Editing a nanobody against tRNA(adenine(34)) deaminase

The target is tRNA(adenine(34)) deaminase from a Gammaproteobacteria bacterium: MNNDFYMEKCIKLAKLGMSLGEVPVGAAIIIDNKIISESYSSSIMLNDPTAHAEIIAIRNASKAVNNYRILNSFLYTTLEPCIMCLGAISEARIKKIIYGAKSEDNIELSDKILILKKHFKLDHIPEIIGGIREDECSALLKGFFSKKR

The starting binder is a nanobody, numbered sequentially along its chain: QVQLVESGGGSVQAGGSLRLSCAASGYTSRIVAMGWFRQAPGKEREGVAALIRGVDSTYYADSVKGRFTVSLDNAKNTVYLQMNSLKPEDTALYYCAAKNLLEGPRLDPDSYRYWGQGTQVTVSA

Co-folded model of the target and the binder:
């Protein structure tokens, strides 16, 4: 599995979304070294607060495999998933999360998942790899928000 | 507001090659993906190939993988389908399509908003 290769695809997806006015987050789902789905954040264009890159990628992949569970799948994303997306990842039975930039809350994703498991009975726990192309992923977000004011 | 015009269809013998072109015009800055679809008589429209702008990712139906190549010339807003090693079962009306959202499967015709009129490809035995 080439984490740099797939994260590069997510970075390009994030840039595509940014050129259309979206927060620059890109995501892709991989099964058996094949990209099954790809997306970027589309909340503004769709007027849909749930249209995060991860959610769209999961929906597209579920349709492509004809199953709401996406077994043996890896989710690549340029930004640490939020609580909503972690719930969707668990429901979809995604095996591994690979992400770029950390959220700004200074809490490790593994700790957040343990809290969800303990208090919300999250019944599927993905493996986690963070920091892939982290500086590049973080720079996209910082650049986008610095222009917004 | 987006217009798609296909060209390059025609008749060829099995084993031959054709190159289809699709020129996009109008409000094309919002197009994020383009693809090729085909419909044989009595069959449903099916996805053939697709690409996502700016990502260097291309996707193909299993039936054409290794024989067809999709590409994009951004300067001309033109997507191409190079079809090699053509078979009689490739005979169909070929459509160019585009979408402004990545939502939906990439080779599902229902995911695409803009369509061309089609160009006929006929492959004789």
């Amino acid at each position: 599995m080439n984490n740099d290769f797939y994260m590069e695809k997510c970075i390009k997806l994030a840039k595509l979304g940014m050129s259309l006015g979206e927060v620059p987050v890109g995501a892709a789902i991989i099964i058996d070294n094949k990209i099954i789905s790809e997306s970027y954040s589309s909340s503004i264009m769709l007027n849909d607060p749930t249209a995060h890159a991860e959610i769209i990628a999961i929906r597209n992949a579920s349709k492509a495999v004809n199953n709401y569970r996406i077994l043996n799948s890896f989710l690549y994303t340029t930004l640490e998933p939020c609580i909503m997306c972690l719930g969707a990842i668990s429901e979809a039975r995604i095996k591994k999360i690979i992400y770029g930039a950390k959220s700004e809350d200074n809490i490790e994703l593994s700790d957040k998942i343990l809290i969800l498991k303990k208090h919300f009975k999250l019944d599927h726990i993905p493996e986690i790899i963070g920091g892939i192309r982290e500086d590049e992923c973080s720079a996209l977000l910082k650049g986008f928000f610095s222009k917004k004011r | 507001q987006v217009q798609l015009v296909e060209s390059g269809g025609g008749s060829v013998q099995a084993g031959g090659s054709l190159r289809l072109s699709c020129a996009a015009s109008g409000y094309t800055s919002r197009i994020v993906a383009m693809g090729w679809f085909r419909q044989a008589p009595g069959k449903e429209r099916e996805g053939v190939a697709a690409l996502i702008r700016g990502v260097d990712s291309t996707y193909y139906a299993d039936s054409v993988k290794g024989r067809f190549t999709v590409s994009l010339d951004n300067a001309k807003n033109t997507v191409y389908l190079q079809m090699n090693s053509l078979k009689p079962e490739d005979t169909a009306l070929y459509y160019c399509a585009a979408k402004n959202l990545l939502e939906g499967p990439r080779l599902d015709p229902d995911s695409y908003r803009y369509w061309g009129q089609g160009t006929q490809v006929t492959v004789s035995a």

All structures and binding outcomes here are computed predictions, not measurements.

Problem. The first parent is the starting nanobody. How does it respond to R30Y/L102V, in CDR1 and CDR3?

Solution. This mutant is predicted to weaken binding greatly. In the parent, binder Arg30 only grazes target Leu20 and Met45, while binder Leu102 rests against target Ser39 and Tyr40 and makes a backbone hydrogen bond to Asn60. The mutant has no reliable pose, so its contacts are unknown. A shorter, beta-branched valine may fill the leucine's place poorly, but the paired edits cannot be judged separately. Neither is kept.

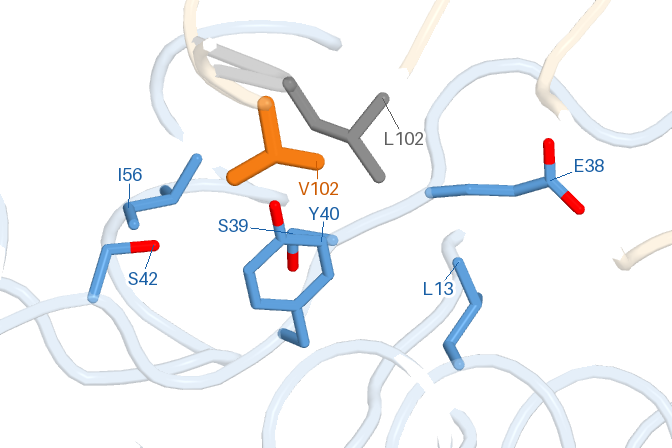
The L102V edit, with the old side chain in gray, the new one in orange and target residues, including Ser39, Tyr40 and Ile56, in blue. Only one of the repeated predictions is pictured each time, with dashes for its possible hydrogen bonds; the description keeps to bonds found in a majority of the models.

Problem. What follows from G104N, in CDR3?

Solution. The mutant is far less likely to bind, by the model, and is set aside. The backbone of binder Gly104 hydrogen-bonds to Asn60 on a target helix, and with asparagine no convincing complex emerges. Glycine lets a backbone approach closely and turn tightly, so an added side chain may crowd the helix or distort the loop.

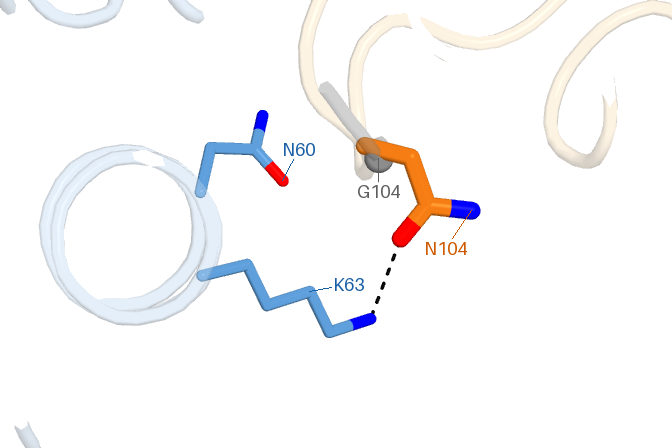
The G104N edit beside target Asn60 and Lys63.

Problem. V32F puts an aromatic ring in CDR1. What is the effect?

Solution. The edit is predicted to destabilize the complex severely. Binder Val32 sits against target Leu16 and Tyr40, where a helix and a strand offer nonpolar surface. Phenylalanine is also hydrophobic, yet the model cannot place this mutant with confidence. The ring is probably too large for the space, and valine stays.

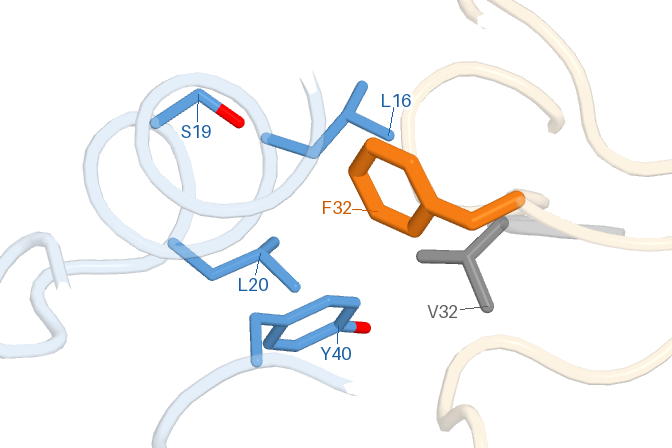
The V32F edit with target Leu16, Leu20 and Tyr40.

Problem. How does P105E, an acidic substitution in CDR3, compare with the parent?

Solution. It is expected to reduce affinity. Binder Pro105 leans on target Lys63, whereas glutamate merely brushes Ala64 and forms no salt bridge with the lysine. Elsewhere, binder Ser57 gains a hydrogen bond to target Glu38, but Tyr59 stops packing on Glu38, Arg106 loses its salt bridge to it, and Val32 loses contact with target Leu16. A nearby positive charge does not guarantee an ion pair, and this site seems to prefer nonpolar contact. The edit is dropped.

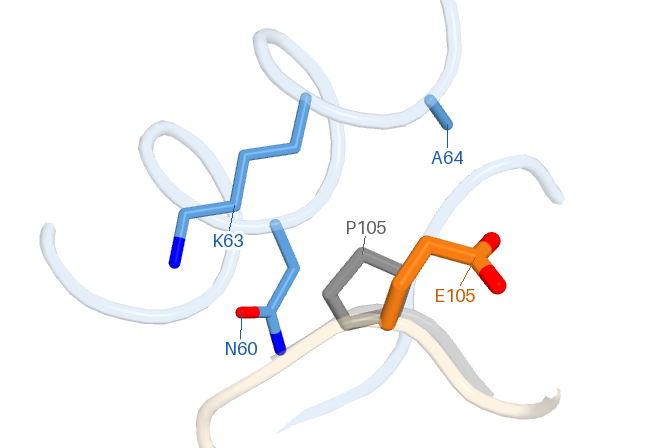
The P105E edit near target Asn60, Lys63 and Ala64.

Problem. What does P105L do at the same position?

Solution. This edit is predicted to strengthen binding. Binder Leu105 retains the contact with target Lys63 and extends it to Ala64. The hydrocarbon stem of lysine and the methyl group of alanine form a nonpolar patch, which leucine plausibly covers better than proline or glutamate. This mutant becomes the parent.

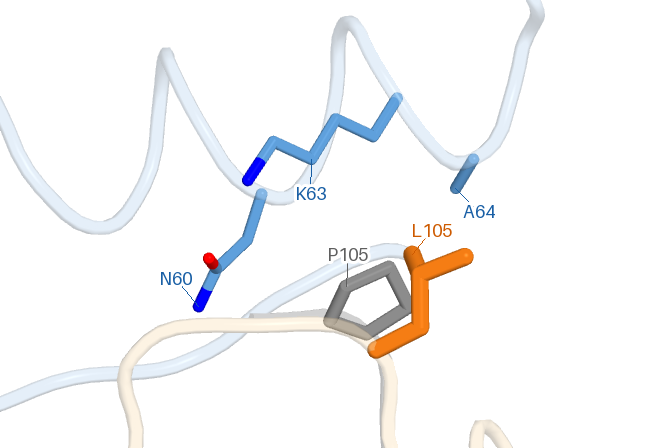
The P105L edit near target Asn60, Lys63 and Ala64.

Problem. R30K/V55Y alters CDR1 and CDR2 together. How does it fare?

Solution. Affinity is expected to fall sharply. Binder Lys30 skims target Leu20 much as arginine does, without the faint touch on Met45. Binder Val55 lies against target Lys12 and Leu13, while Tyr55 gives up Lys12 and spreads over Lys9, Leu13 and Glu38. Binder Glu103 gains a salt bridge to target Arg59, but Asp56 loses its backbone hydrogen bond to target Lys9, and Arg106 loses its bond to the backbone of target Ile36. The large ring may push CDR2 out of position, although its effect is not isolated. The parent stands.

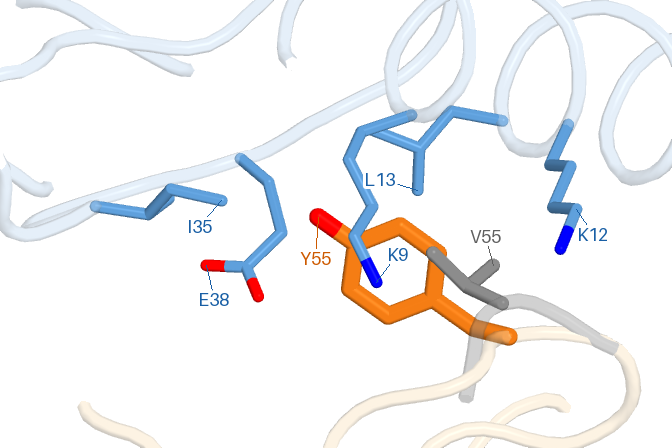
The V55Y edit among target Lys9, Lys12, Leu13 and Glu38.

Problem. What happens when Y59K brings a positive charge into CDR2?

Solution. The edit is predicted to weaken binding drastically and is discarded. Binder Tyr59 both hydrogen-bonds to and lies against Glu38 on a target strand. Lysine could in principle pair with that glutamate, but no dependable pose results. A flexible, charged chain appears to be a poor substitute for a rigid ring with a well-placed hydroxyl.

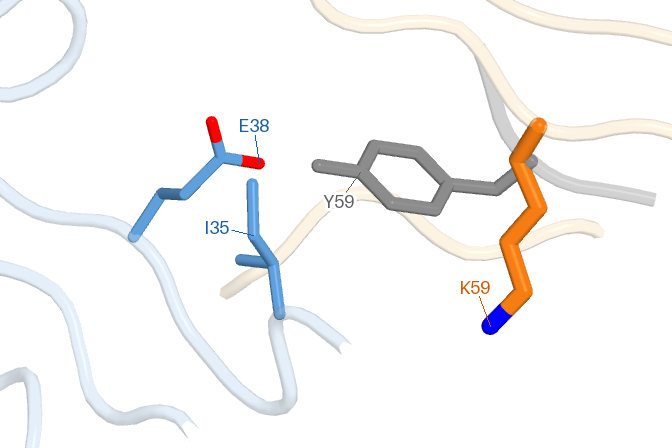
The Y59K edit beside target Ile35 and Glu38.

Problem. And what does the nonpolar substitution Y59L give?

Solution. By the model, this mutant is much less likely to bind, and its pose is again unresolved. Leucine offers hydrophobic surface but cannot hydrogen-bond to target Glu38 through its side chain. Together, the lysine and leucine results suggest that binder position 59 needs tyrosine's combination of shape and polarity, so Tyr59 remains.

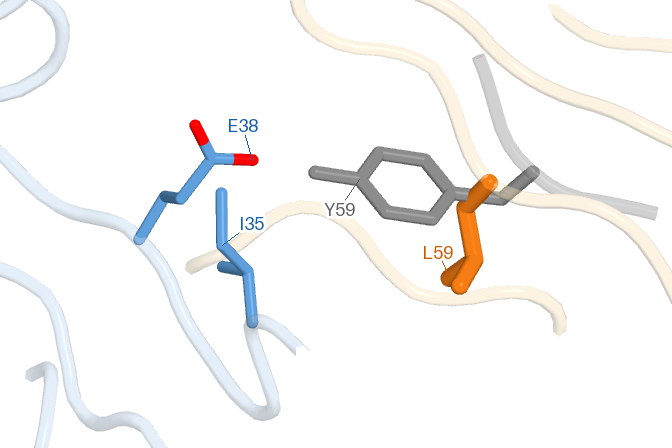
The Y59L edit beside target Ile35 and Glu38.

Problem. S57T adds a methyl group in CDR2. How does the complex respond?

Solution. It is predicted to be greatly destabilized. In this parent, binder Ser57 makes only glancing contact with target Lys9, yet the threonine mutant has no trustworthy pose. That light contact does not explain so large a loss. Threonine retains the hydroxyl, so its branch may crowd the site or shift the loop. Serine is retained.

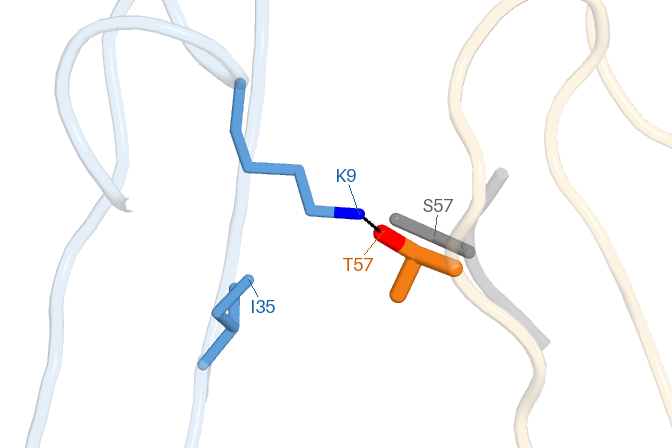
The S57T edit near target Lys9 and Ile35.

Problem. L101N exchanges a nonpolar CDR3 residue for a polar one. What is the result?

Solution. The edit is expected to enhance affinity. Binder Leu101 contacts Met45 and Leu46 on a target helix. Asn101 keeps only Leu46, and binder Glu103 now settles against Leu46 too. The smaller residue may let the loop sit more comfortably, though the contacts alone give no clear reason for the gain. The new parent carries L101N/P105L.

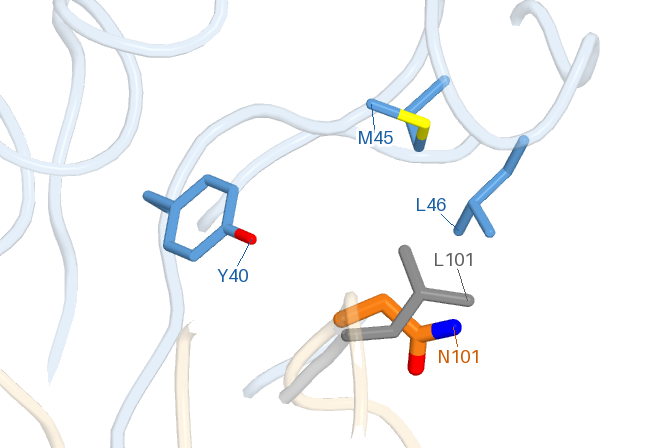
The L101N edit with target Tyr40, Met45 and Leu46.

Problem. What comes of M34F/R106M, in CDR1 and CDR3?

Solution. The pair is predicted to stabilize the complex. Binder residue 34 has no lasting target contact as either methionine or phenylalanine. Binder Arg106 hydrogen-bonds to the backbone of target Ile35 and Ile36 and forms a salt bridge with Glu38, and Met106 gives all of this up. Meanwhile, binder Ser57 gains a hydrogen bond to Glu38. That bond also appears in the unfavorable P105E mutant, so it is not a sufficient explanation. Phe34 might help through the nanobody's internal packing, but neither edit can be credited alone. Both join the parent.

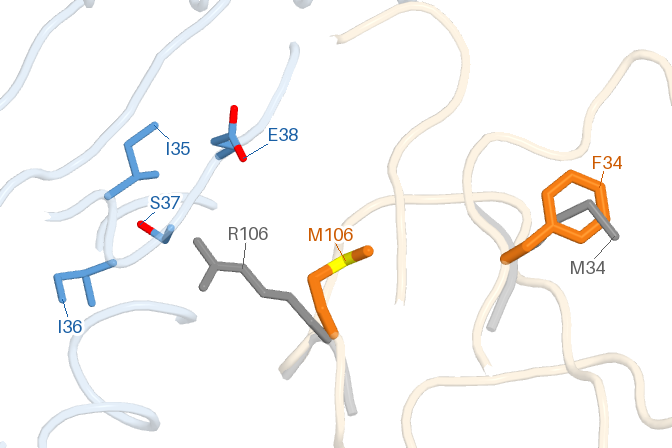
The R106M and M34F edits, with target Ile35, Ile36, Ser37 and Glu38.

Problem. How does the parent take S29P, in CDR1?

Solution. Predicted binding is essentially unchanged. Binder Ser29 scarcely reaches target Leu20, and the same is true of proline. The position seems peripheral enough to accept a more rigid backbone without benefiting from it. The edit is not carried forward.

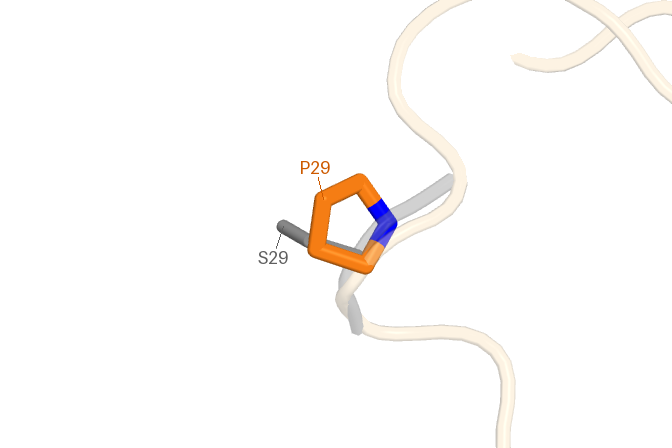
The S29P edit, with no target residue close enough to be drawn.

Problem. What is the effect of I52H, in CDR2?

Solution. This mutant is expected to have much lower affinity. Binder Ile52 nestles against target Leu13 and Glu38, spanning a helix and a strand. Histidine might seem a partner for the glutamate, but the model finds no credible pose. A flat, polar ring probably fits beside Leu13 less well than a branched hydrocarbon. Isoleucine stays.

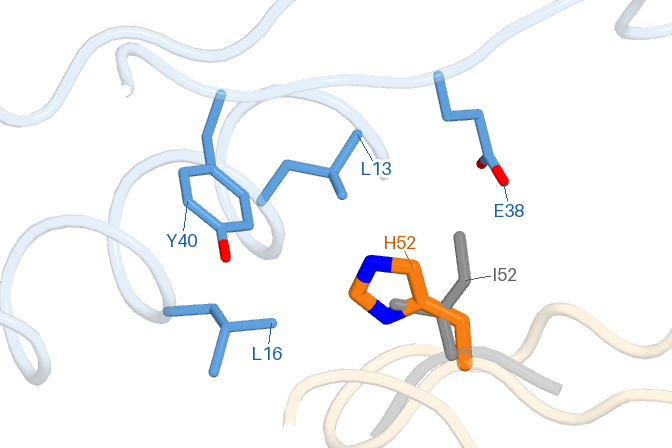
The I52H edit among target Leu13, Leu16, Glu38 and Tyr40.

Problem. G54Y gives a CDR2 glycine a large side chain. What follows?

Solution. The mutant is about as likely to bind as the parent, by the model. Binder Gly54 hardly meets target Lys12, while Tyr54 lies against target Leu16. There is evidently room for a ring, but the new contact brings no net benefit, perhaps because it is offset by a backbone cost. The parent keeps glycine.

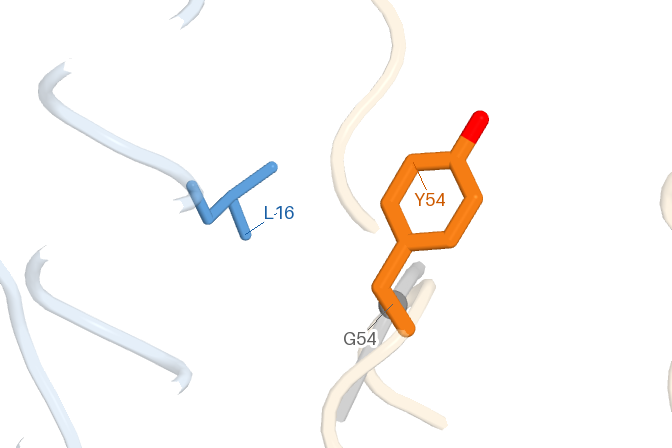
The G54Y edit beside target Leu16.

Problem. How does V32Q/G54S, with polar substitutions in CDR1 and CDR2, compare?

Solution. It is predicted to weaken binding by a wide margin, and no reliable pose is found. The edits replace binder Val32, which contacts target Leu16 and Tyr40, and Gly54, which only grazes target Lys12. Since position 54 tolerates tyrosine and position 32 does not tolerate phenylalanine, the longer, polar Gln32 is the likelier cause, though this remains an inference. Neither edit is adopted.

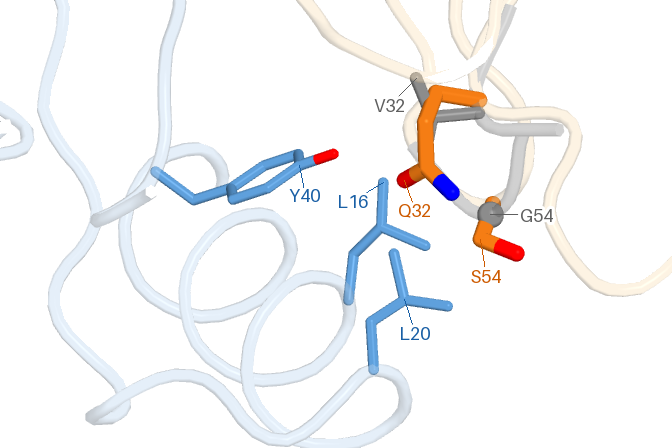
The V32Q and G54S edits, with target Leu16, Leu20 and Tyr40.

Problem. What does S57A do in CDR2?

Solution. The edit is expected to reduce affinity greatly. In the current parent, binder Ser57 hydrogen-bonds to target Lys9 and Glu38, whereas alanine only brushes them. The missing hydroxyl is the likely reason. Given the threonine result, the site seems to need both that hydroxyl and a small, unbranched shape. The parent is unchanged.

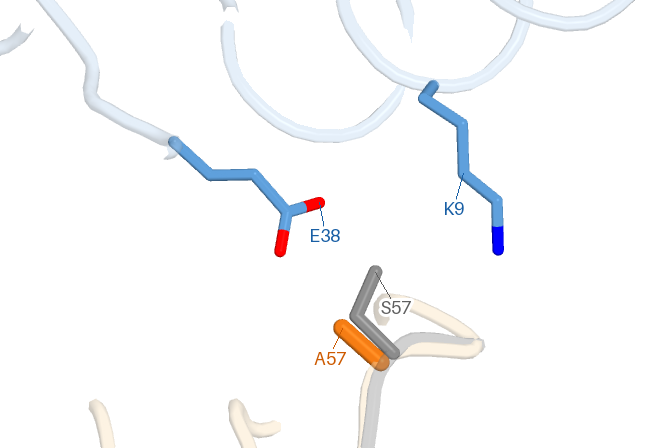
The S57A edit with target Lys9 and Glu38.

The best design overall carries M34F/L101N/P105L/R106M. It has a confidently modelled interface and is predicted to bind far more strongly than the starting nanobody.

Its sequence is: QVQLVESGGGSVQAGGSLRLSCAASGYTSRIVAFGWFRQAPGKEREGVAALIRGVDSTYYADSVKGRFTVSLDNAKNTVYLQMNSLKPEDTALYYCAAKNNLEGLMLDPDSYRYWGQGTQVTVSA

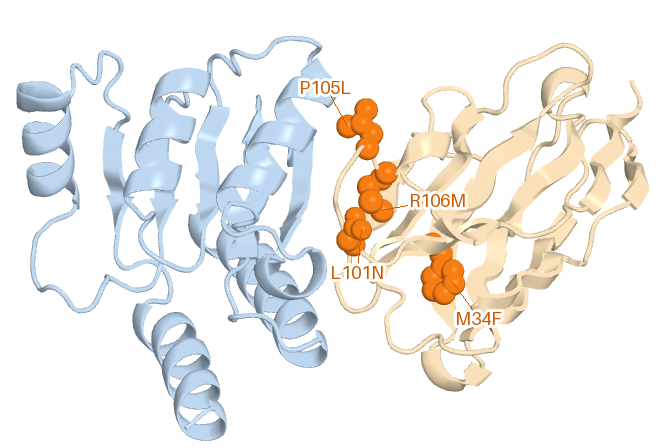
The whole final complex, with the target in pale blue, the binder in pale orange and the side chains that differ from the start as orange spheres.

Against this target, the predictions favor compact nonpolar side chains at binder Val32, facing target Leu16 and Tyr40, and Ile52, facing Leu13 and Glu38. Binder Val55 covers target Lys12 and Leu13, while Asp56 makes a salt bridge to Lys12 and a backbone hydrogen bond to Lys9. Target Glu38 is best served by the hydroxyls of binder Ser57, which also reaches Lys9, and Tyr59.

In CDR3, the favored arrangement has binder Leu102 on target Ser39 and Tyr40, the backbones of Leu102 and Gly104 bonded to target Asn60, and nonpolar Leu105 over target Lys63 and Ala64. Asparagine is preferred to leucine at binder position 101, next to target Leu46. Binder Arg106 is dispensable, at least alongside M34F, and the edits tried alone at positions 29 and 54 make little difference.

The predictions argue against added bulk at binder positions 32 and 104, a polar ring at 52, and replacing Ser57 or Tyr59. They also discourage adding a charge at 59 or 105 simply because the target has an opposite charge nearby.